The starting design is an antibody Fv that sits across the helices and an adjoining loop of an Hpt domain-containing protein from Bowmanella.

Target: MAIDLSKLSRHVGDISSEDEQDLLSTFHSGLILRHQDVVNAVKQRDWQRLKTLTHSLKSSSLYYGAKQLHLCCEQGEQLAGARQLDLDVIQDWLVSFTKHSQAAQHALAEALAQLEAGHDRT

Starting design: VH: EVKLVESGGGLVQPGGSLKLSCATSGFTFSKDYMYWVRQNSEKRLEWVAFITSRGDKTFYADIVKGRFTISRDNAKNTLYLQMSRLKSEDTAMYYCTRRRFGFDPDRPSGFAFKDWGQGTLVTVSA VL: DIQMTQTTSSLSASLGDRVTISCRASQDIDEFLNWYQQKPDGTVKLLIFYADFLQSGVPSRFSGSGSGTDYSLTISNLEQEDIATYFCQQQDNNKYTFGGGTKLEIL

Here is the predicted structure of the unmutated complex.
């Protein structure tokens, strides 16, 4: 499961429907942007930026129940902080990161579509 | 530099009323959920109330429900707590605090109480 | 309702020491546990969120750990400015429950 929104519900609790849509929309838009930032950091071999990006995504992915993306970001943070960086290992990691990030993006888009349909019924 | 400044505390008799204010600056007040948290004489912290960013929903701890009203003025960047029918158990330092509702991929602070004011003391004594 | 217990209400240590402050939840809170520092003047500051993430501007000598029901805050290399009371807090389903606090004094 790419995301588990029951985790989000546990943390934010009672909120307006508009704020729920805003949280999901903001994470969806933010993840798209941060995905591109991760790709650019790897291309530029900016390992400190990669470490910062993956550290941030590690936290936010947990709040939205994106367990696989979270584990991937944890691994990426460790790789970016290693004394000896193997570019082949980083590239393999980027393939895995891309898979999980795209899966989470798709799931967020579907959840937003469902919330908008339910919101319109009221 | 985020600032939250509470005011309006004081000494009141049981059954009395007070209105607390929290003046804010240094952040986008209209995007944050705002909270009142109090600390009693035994140093126990407890949540009192919160209000959504647009002010359209309010939530209260059971022990204050029906007596306290939280409100906000987003044009003035100010949070309020109207307290009525005060009891000795309401004696506490009242803190204003904020919780950001919004994803920031560069600054993940979670949904914790990110910034706190200095507090304003409310004493309810016969 | 979830109760948060800090069994040690007061703790004394020396400058340069490493101390650990414990916090226990009455049920599994899935690491949604925050730590706050309250200075003697009453000023409150967020230290740690989500069990082990350090808030921006907090010195790296502070760290958090734990899972399930058992959590801890570790302060390494104690400094005079660390004299404070430390509170844990959980936030599951709008239940913002605080521990009773642990007052840290430096000998």
């Amino acid at each position: 499961m790419a995301i588990d929104l029951s985790k989000l519900s546990r943390h934010v609790g009672d909120i307006s429907s508009e704020d729920e849509q805003d949280l999901l929309s903001t994470f969806h838009s933010g993840l798209i942007l941060r995905h591109q930032d991760v790709v650019n950091a790897v291309k530029q071999r900016d390992w400190q930026r990669l470490k910062t990006l993956t550290h941030s995504l590690k936290s936010s992915s947990l709040y939205y129940g994106a367990k696989q993306l979270h584990l991937c970001c944890e691994q990426g943070e460790q790789l970016a902080g290693a004394r000896q960086l193997d570019l082949d290992v980083i590239q393999d990691w980027l393939v895995s990161f891309t898979k999980h990030s795209q899966a989470a993006q798709h799931a967020l888009a579907e959840a937003l579509a469902q919330l908008e349909a339910g919101h319109d019924r009221t | 530099e985020v600032k939250l400044v509470e005011s309006g505390g004081g000494l009141v008799q049981p059954g009395g009323s007070l209105k607390l204010s929290c003046a804010t600056s240094g952040f986008t007040f209209s995007k944050d959920y705002m909270y009142w948290v109090r600390q009693n004489s035994e140093k126990r912290l407890e949540w009192v109330a919160f209000i959504t960013s647009r002010g359209d929903k309010t939530f209260y701890a059971d022990i204050v429900k029906g007596r306290f009203t939280i409100s906000r003025d987003n044009a003035k960047n100010t949070l309020y707590l109207q307290m009525s029918r005060l009891k000795s158990e309401d004696t506490a330092m009242y803190y204003c605090t904020r919780r950001r509702f919004g994803f920031d991929p560069d600054r993940p602070s979670g949904f914790a109480f990110k910034d706190w004011g200095q507090g304003t003391l409310v004493t309810v004594s016969a | 309702d979830i109760q948060m217990t800090q069994t040690t209400s007061s703790l004394s240590a020396s400058l340069g020491d490493r101390v650990t402050i414990s916090c226990r939840a009455s049920q599994d809170i899935d690491e949604f546990l925050n730590w706050y520092q309250q200075k003697p003047d009453g000023t409150v500051k967020l230290l740690i969120f989500y069990a082990d993430f350090l808030q921006s501007g907090v010195p790296s000598r502070f760290s958090g750990s734990g899972s399930g029901t058992d959590y801890s805050l570790t302060i390494s290399n104690l400094e005079q400015e660390d004299i404070a009371t430390y509170f844990c807090q959980q936030q599951d389903n709008n239940k913002y429950t605080f521990g009773g606090g642990t007052k840290l004094e430096i000998l």

Every structure and outcome here is computed, with nothing measured in a lab. The prefixes H: and L: mark the binder's heavy and light chains, each numbered sequentially; unprefixed residues belong to the target.

CDR-H3 lays phenylalanines against Val12, Leu23, Phe27 and Tyr63, while H:Tyr33 meets Ile15 and Asp19. The light chain reaches the regions around His11 and Ser59.

Problem 1. L:F32P + L:F53G removes two aromatic rings. In CDR-L1, L:Phe32 rests on His11 and Tyr63; in CDR-L2, L:Phe53 lies against His55, Lys58 and Ser59. Is the binder predicted to become less sticky?

Solution. Yes, it is predicted to be less sticky, and the starting design stays. No reliable pose emerges, so the new contacts are unknown. Lost aromatic packing or altered loop shape could be responsible, and neither change can be singled out.

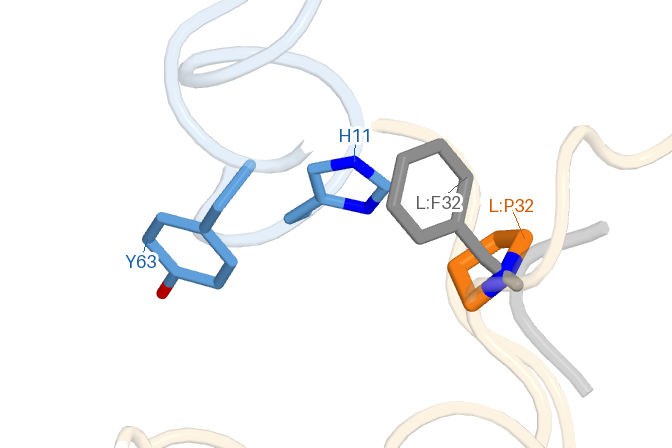
L:F32P beside His11 and Tyr63, with the old side chain gray, the new one orange and target residues blue. Dashes in these pictures mark polar contacts in a single prediction; the text counts only contacts that most of the models share.

Problem 2. L:D28W puts a large ring in CDR-L1, where L:Asp28 only grazes Arg10. Is this expected to be a poorer binder than the best design so far?

Solution. No, it is predicted to be equivalent, and the change is dropped. The tryptophan finds no lasting contact, although some CDR-H3 contacts rearrange. The position probably lies too near the rim for bulk to help.

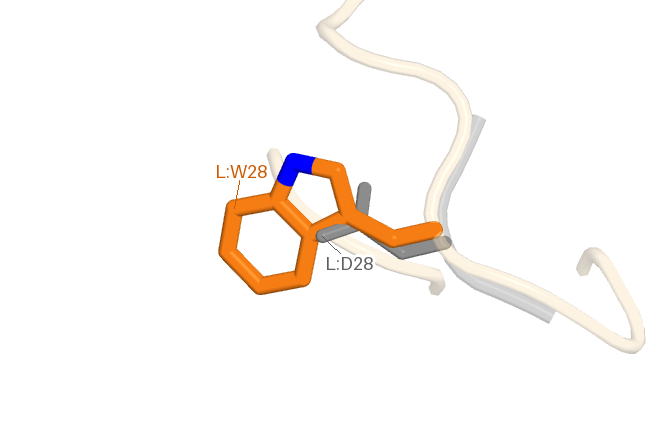
L:D28W, with the old binder laid onto the new pose and no target residue close enough to draw.

Problem 3. H:F59K introduces a positive charge in CDR-H2, where H:Phe59 leans on Asp14 in the target's loop. How does this affect the modelled bound state?

Solution. It is essentially unaltered, so phenylalanine stays. Lysine forms a salt bridge with Asp14, but L:Asn94 loses its hydrogen bond and packing there. One partner for Asp14 may simply replace another.

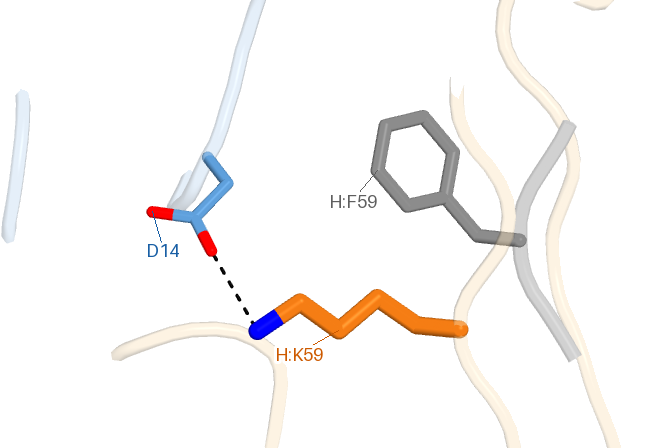
H:F59K beside the target's Asp14.

Problem 4. H:R107T + H:F111G shortens two CDR-H3 residues. H:Arg107 has no regular partner, while H:Phe111 touches Val12, Leu23 and Tyr63. Is the pair predicted to strengthen or weaken binding?

Solution. Neither; predicted binding stays about the same, and the pair is set aside. Neither new residue holds a contact, and a few others disappear elsewhere. The contacts do not explain why these losses cost so little.

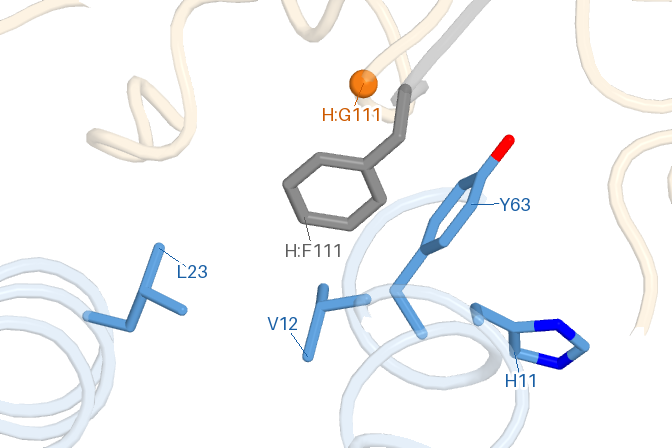
H:F111G with the target's His11, Val12, Leu23 and Tyr63.

Problem 5. H:Y33R + H:G102Q alters CDR-H1 and CDR-H3. H:Tyr33 lies against Ile15 and hydrogen-bonds to Asp19, while H:Gly102 brushes Leu23. Does the modelled binder become less sticky?

Solution. Yes, it is predicted to be far less sticky, and both changes are discarded. The pose is too uncertain to read. Arginine may suit the nonpolar Ile15 poorly, or glutamine may crowd a turn that needs glycine; this round cannot separate them.

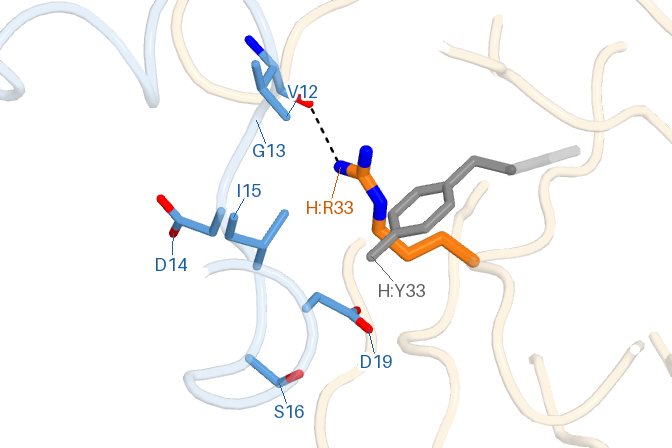
H:Y33R with the target's Val12 to Ser16 stretch and Asp19.

Problem 6. L:N93Q lengthens a CDR-L3 residue whose backbone hydrogen-bonds to the backbone of Arg10. Is the variant computed to be a poorer binder?

Solution. No, it is computed to be equivalent, and asparagine stays. Glutamine only skims Arg10, while H:Lys57 gains a hydrogen bond to the Ile15 backbone. The small gains and losses plausibly cancel.

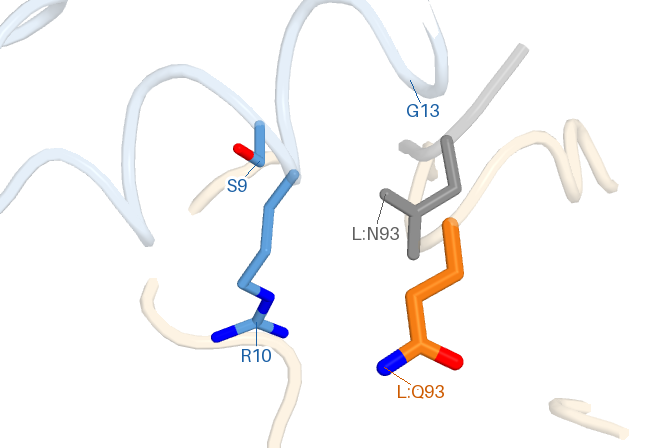
L:N93Q near the target's Ser9, Arg10 and Gly13.

Problem 7. H:S109H + L:Q91H places histidines in CDR-H3 and CDR-L3. H:Ser109 has no consistent contact, and L:Gln91 just reaches Arg10 and His11. What is the impact on the modelled bound state?

Solution. It is predicted to be stabilised, and this becomes the best design so far. The pose shifts. H:His109 nestles against Ser60 and Tyr64, with backbone hydrogen bonds to Ser59 and Ser60, and L:His91 makes a backbone hydrogen bond with His11. Polar rings seem to suit these mixed polar and aromatic surfaces, though the credit belongs to the pair.

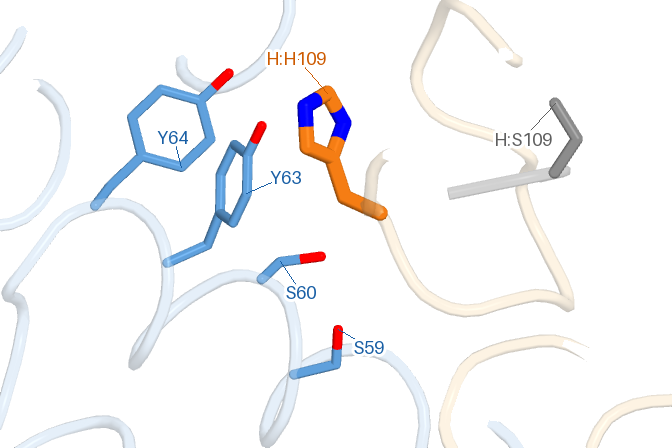
H:S109H with Ser59, Ser60, Tyr63 and Tyr64, the old binder laid onto the new pose.

Problem 8. H:Y33W enlarges the CDR-H1 ring that now rests on Ile15 and Asp19. Is it predicted to strengthen or weaken binding?

Solution. It is predicted to strengthen binding greatly, and it is carried forward. Tryptophan keeps both contacts and extends to Val12 and Leu23. Its broader ring probably buries this hydrophobic patch more fully than tyrosine can.

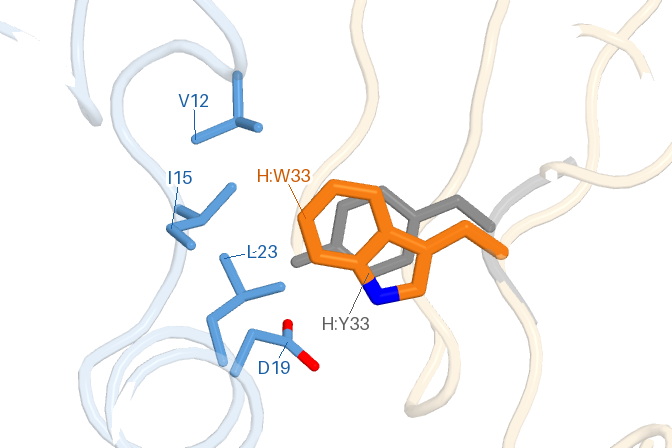
H:Y33W with the target's Val12, Ile15, Asp19 and Leu23.

Problem 9. L:Y50T trims a CDR-L2 tyrosine that, in the current pose, presses on Ser59. Is the binder expected to become less sticky?

Solution. No, it is predicted to become stickier, and the change is kept. Threonine hardly reaches Ser59, and no new contact accounts for the gain. One possibility is that the bulky ring crowds this helix.

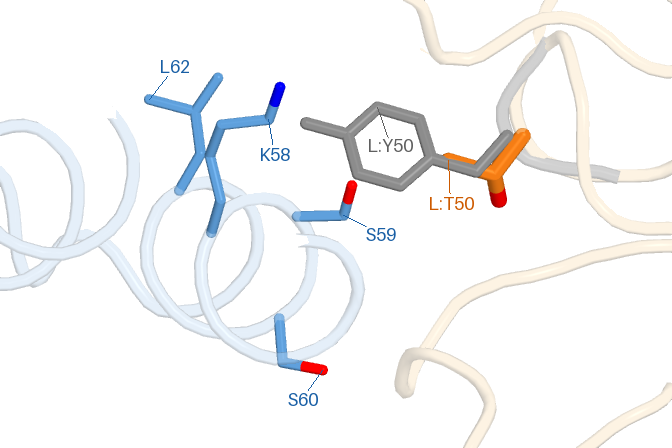
L:Y50T near the target's Lys58, Ser59, Ser60 and Leu62.

Problem 10. H:W33Y + H:H109P restores tyrosine in CDR-H1 and puts proline in CDR-H3. H:Trp33 covers Val12, Ile15, Asp19 and Leu23; H:His109 now touches Thr26 and Tyr64 and has a backbone hydrogen bond with Ser60. Is this predicted to be a poorer binder than the best design so far?

Solution. Yes, a far poorer one by prediction, and it is dropped. Tyrosine retains only Ile15, and proline meets Tyr63 in place of histidine's partners. Round 8 suggests that losing tryptophan contributes; proline's share is not isolated.

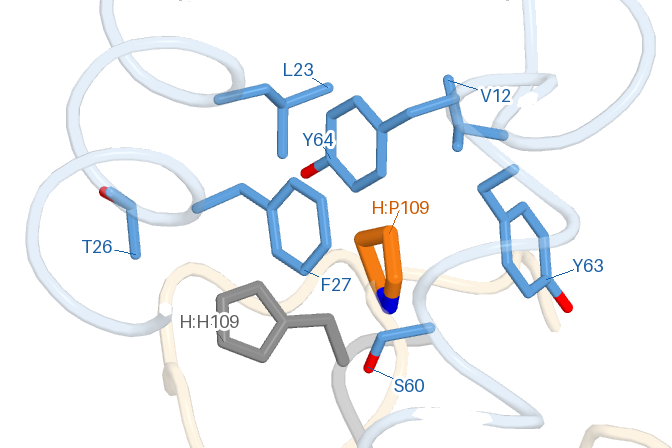
H:H109P amid target residues including Thr26, Ser60, Tyr63 and Tyr64.

Problem 11. H:H109K + L:N94V replaces the histidine beside Thr26, Ser60 and Tyr64, along with a CDR-L3 asparagine that touches Val12 and bonds backbone to backbone with Arg10. How does the modelled bound state respond?

Solution. It is predicted to be strongly destabilised, so neither change is kept. Lysine finds no stable partner. Valine preserves the Arg10 bond and sits against Gly13, while CDR-H2 loses some packing. A flexible, charged chain may be a poor substitute for the ring, but valine could also contribute.

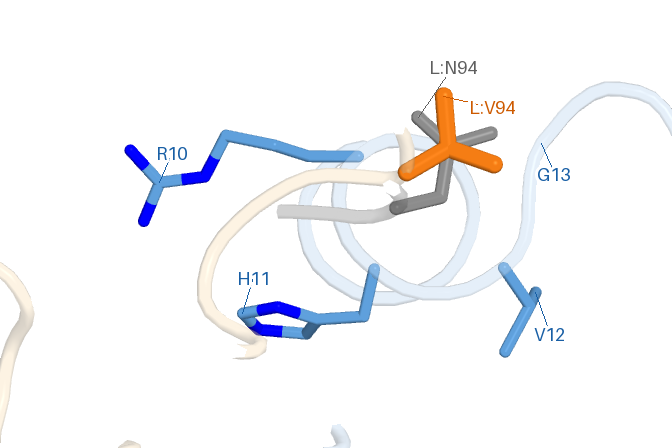
L:N94V with the target's Arg10, His11, Val12 and Gly13.

Problem 12. L:D52E lengthens a CDR-L2 aspartate that hydrogen-bonds to His55. Should predicted binding strengthen or weaken?

Solution. It is predicted to weaken, and aspartate stays. Glutamate trades His55 for a salt bridge with Lys58, and heavy-chain contacts rearrange, with H:Thr52 losing its hydrogen bond to Asp19. The longer reach may seat the binder less well despite the new charge pair.

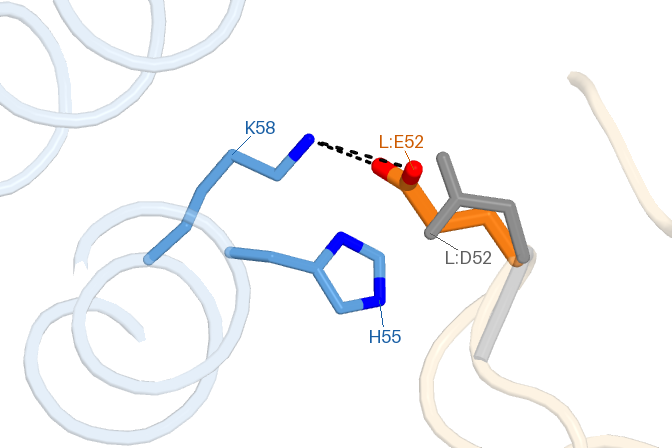
L:D52E with His55 and Lys58, the old binder laid onto the new pose.

Problem 13. H:H109R + H:F111V alters CDR-H3, where H:His109 meets Thr26, Ser60 and Tyr64, and H:Phe111 now only brushes Tyr63. Does the modelled binder become less sticky?

Solution. Yes, it is predicted to be less sticky, and the pair is discarded. Arginine keeps Tyr64 alone, valine still grazes Tyr63, and L:His91 loses its bond to His11. Round 4 tolerates losing H:Phe111, which points toward the arginine, though that evidence comes from an earlier pose.

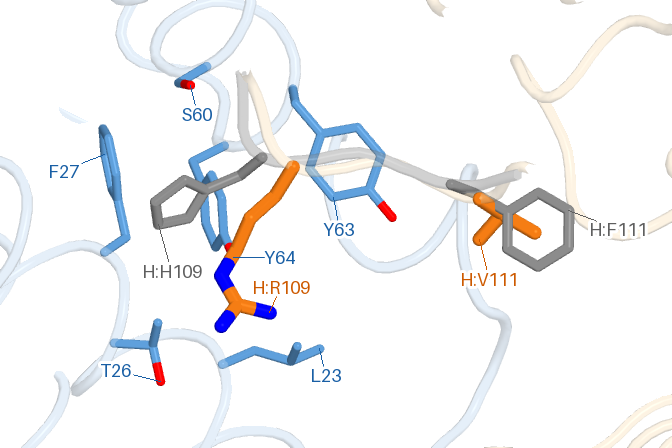
H:H109R + H:F111V with Leu23, Thr26, Phe27, Ser60, Tyr63 and Tyr64.

Problem 14. H:H109T alone puts a small polar residue where histidine contacts Thr26, Ser60 and Tyr64. How would you characterise its impact on the modelled bound state?

Solution. The bound state is predicted to be destabilised, so histidine stays. Threonine touches Ser60 and makes a backbone hydrogen bond with Ser59, but misses Thr26 and Tyr64. Hydrogen bonding apparently cannot replace the ring's packing.

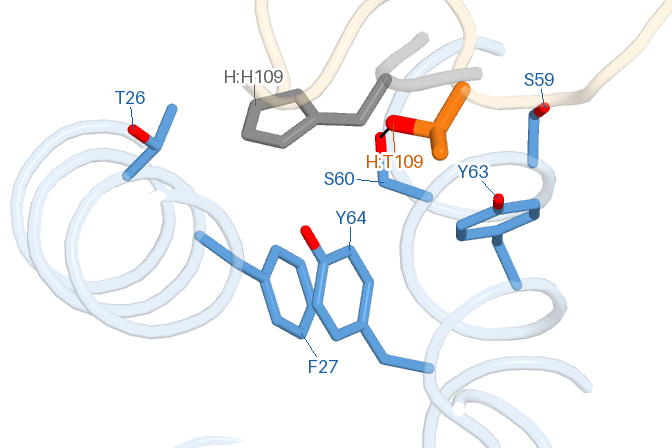
H:H109T with Thr26, Phe27, Ser59, Ser60, Tyr63 and Tyr64.

The best design overall carries H:Y33W + H:S109H + L:Y50T + L:Q91H. It is predicted to bind far better than the start, with a confidently modelled interface.

Final design: VH: EVKLVESGGGLVQPGGSLKLSCATSGFTFSKDWMYWVRQNSEKRLEWVAFITSRGDKTFYADIVKGRFTISRDNAKNTLYLQMSRLKSEDTAMYYCTRRRFGFDPDRPHGFAFKDWGQGTLVTVSA VL: DIQMTQTTSSLSASLGDRVTISCRASQDIDEFLNWYQQKPDGTVKLLIFTADFLQSGVPSRFSGSGSGTDYSLTISNLEQEDIATYFCQQHDNNKYTFGGGTKLEIL

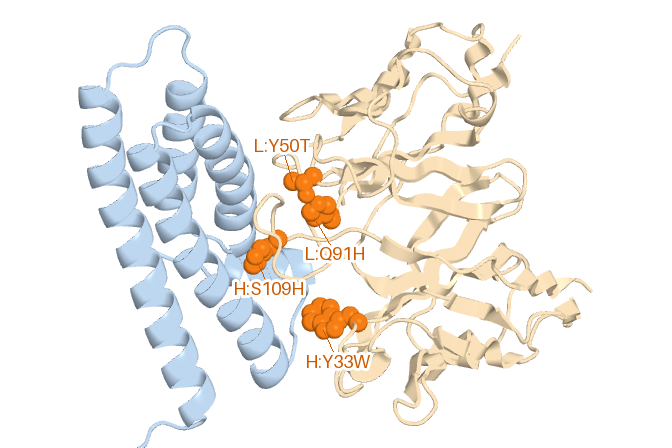
The whole final complex, with the target pale blue, the binder pale orange and side chains that differ from the start as orange spheres.

The predictions favor a broad aromatic residue, H:Trp33, over Val12, Ile15 and Leu23, and a compact polar ring, H:His109, among Thr26, Ser60 and Tyr64. Along the helix bearing His55 and Ser59, they favor the short side chains of L:Thr50 and L:Asp52. L:His91 beside His11 and the rings of L:Phe32 and L:Phe53 also appear worth keeping, though their evidence comes only from paired changes.

The predictions argue against replacing H:His109, shrinking H:Trp33 or lengthening L:Asp52. They give no reward for bulk in place of L:Asp28 or for the new salt bridges to Asp14 and Lys58. On this target, a close fit appears to count for more than an added charge pair.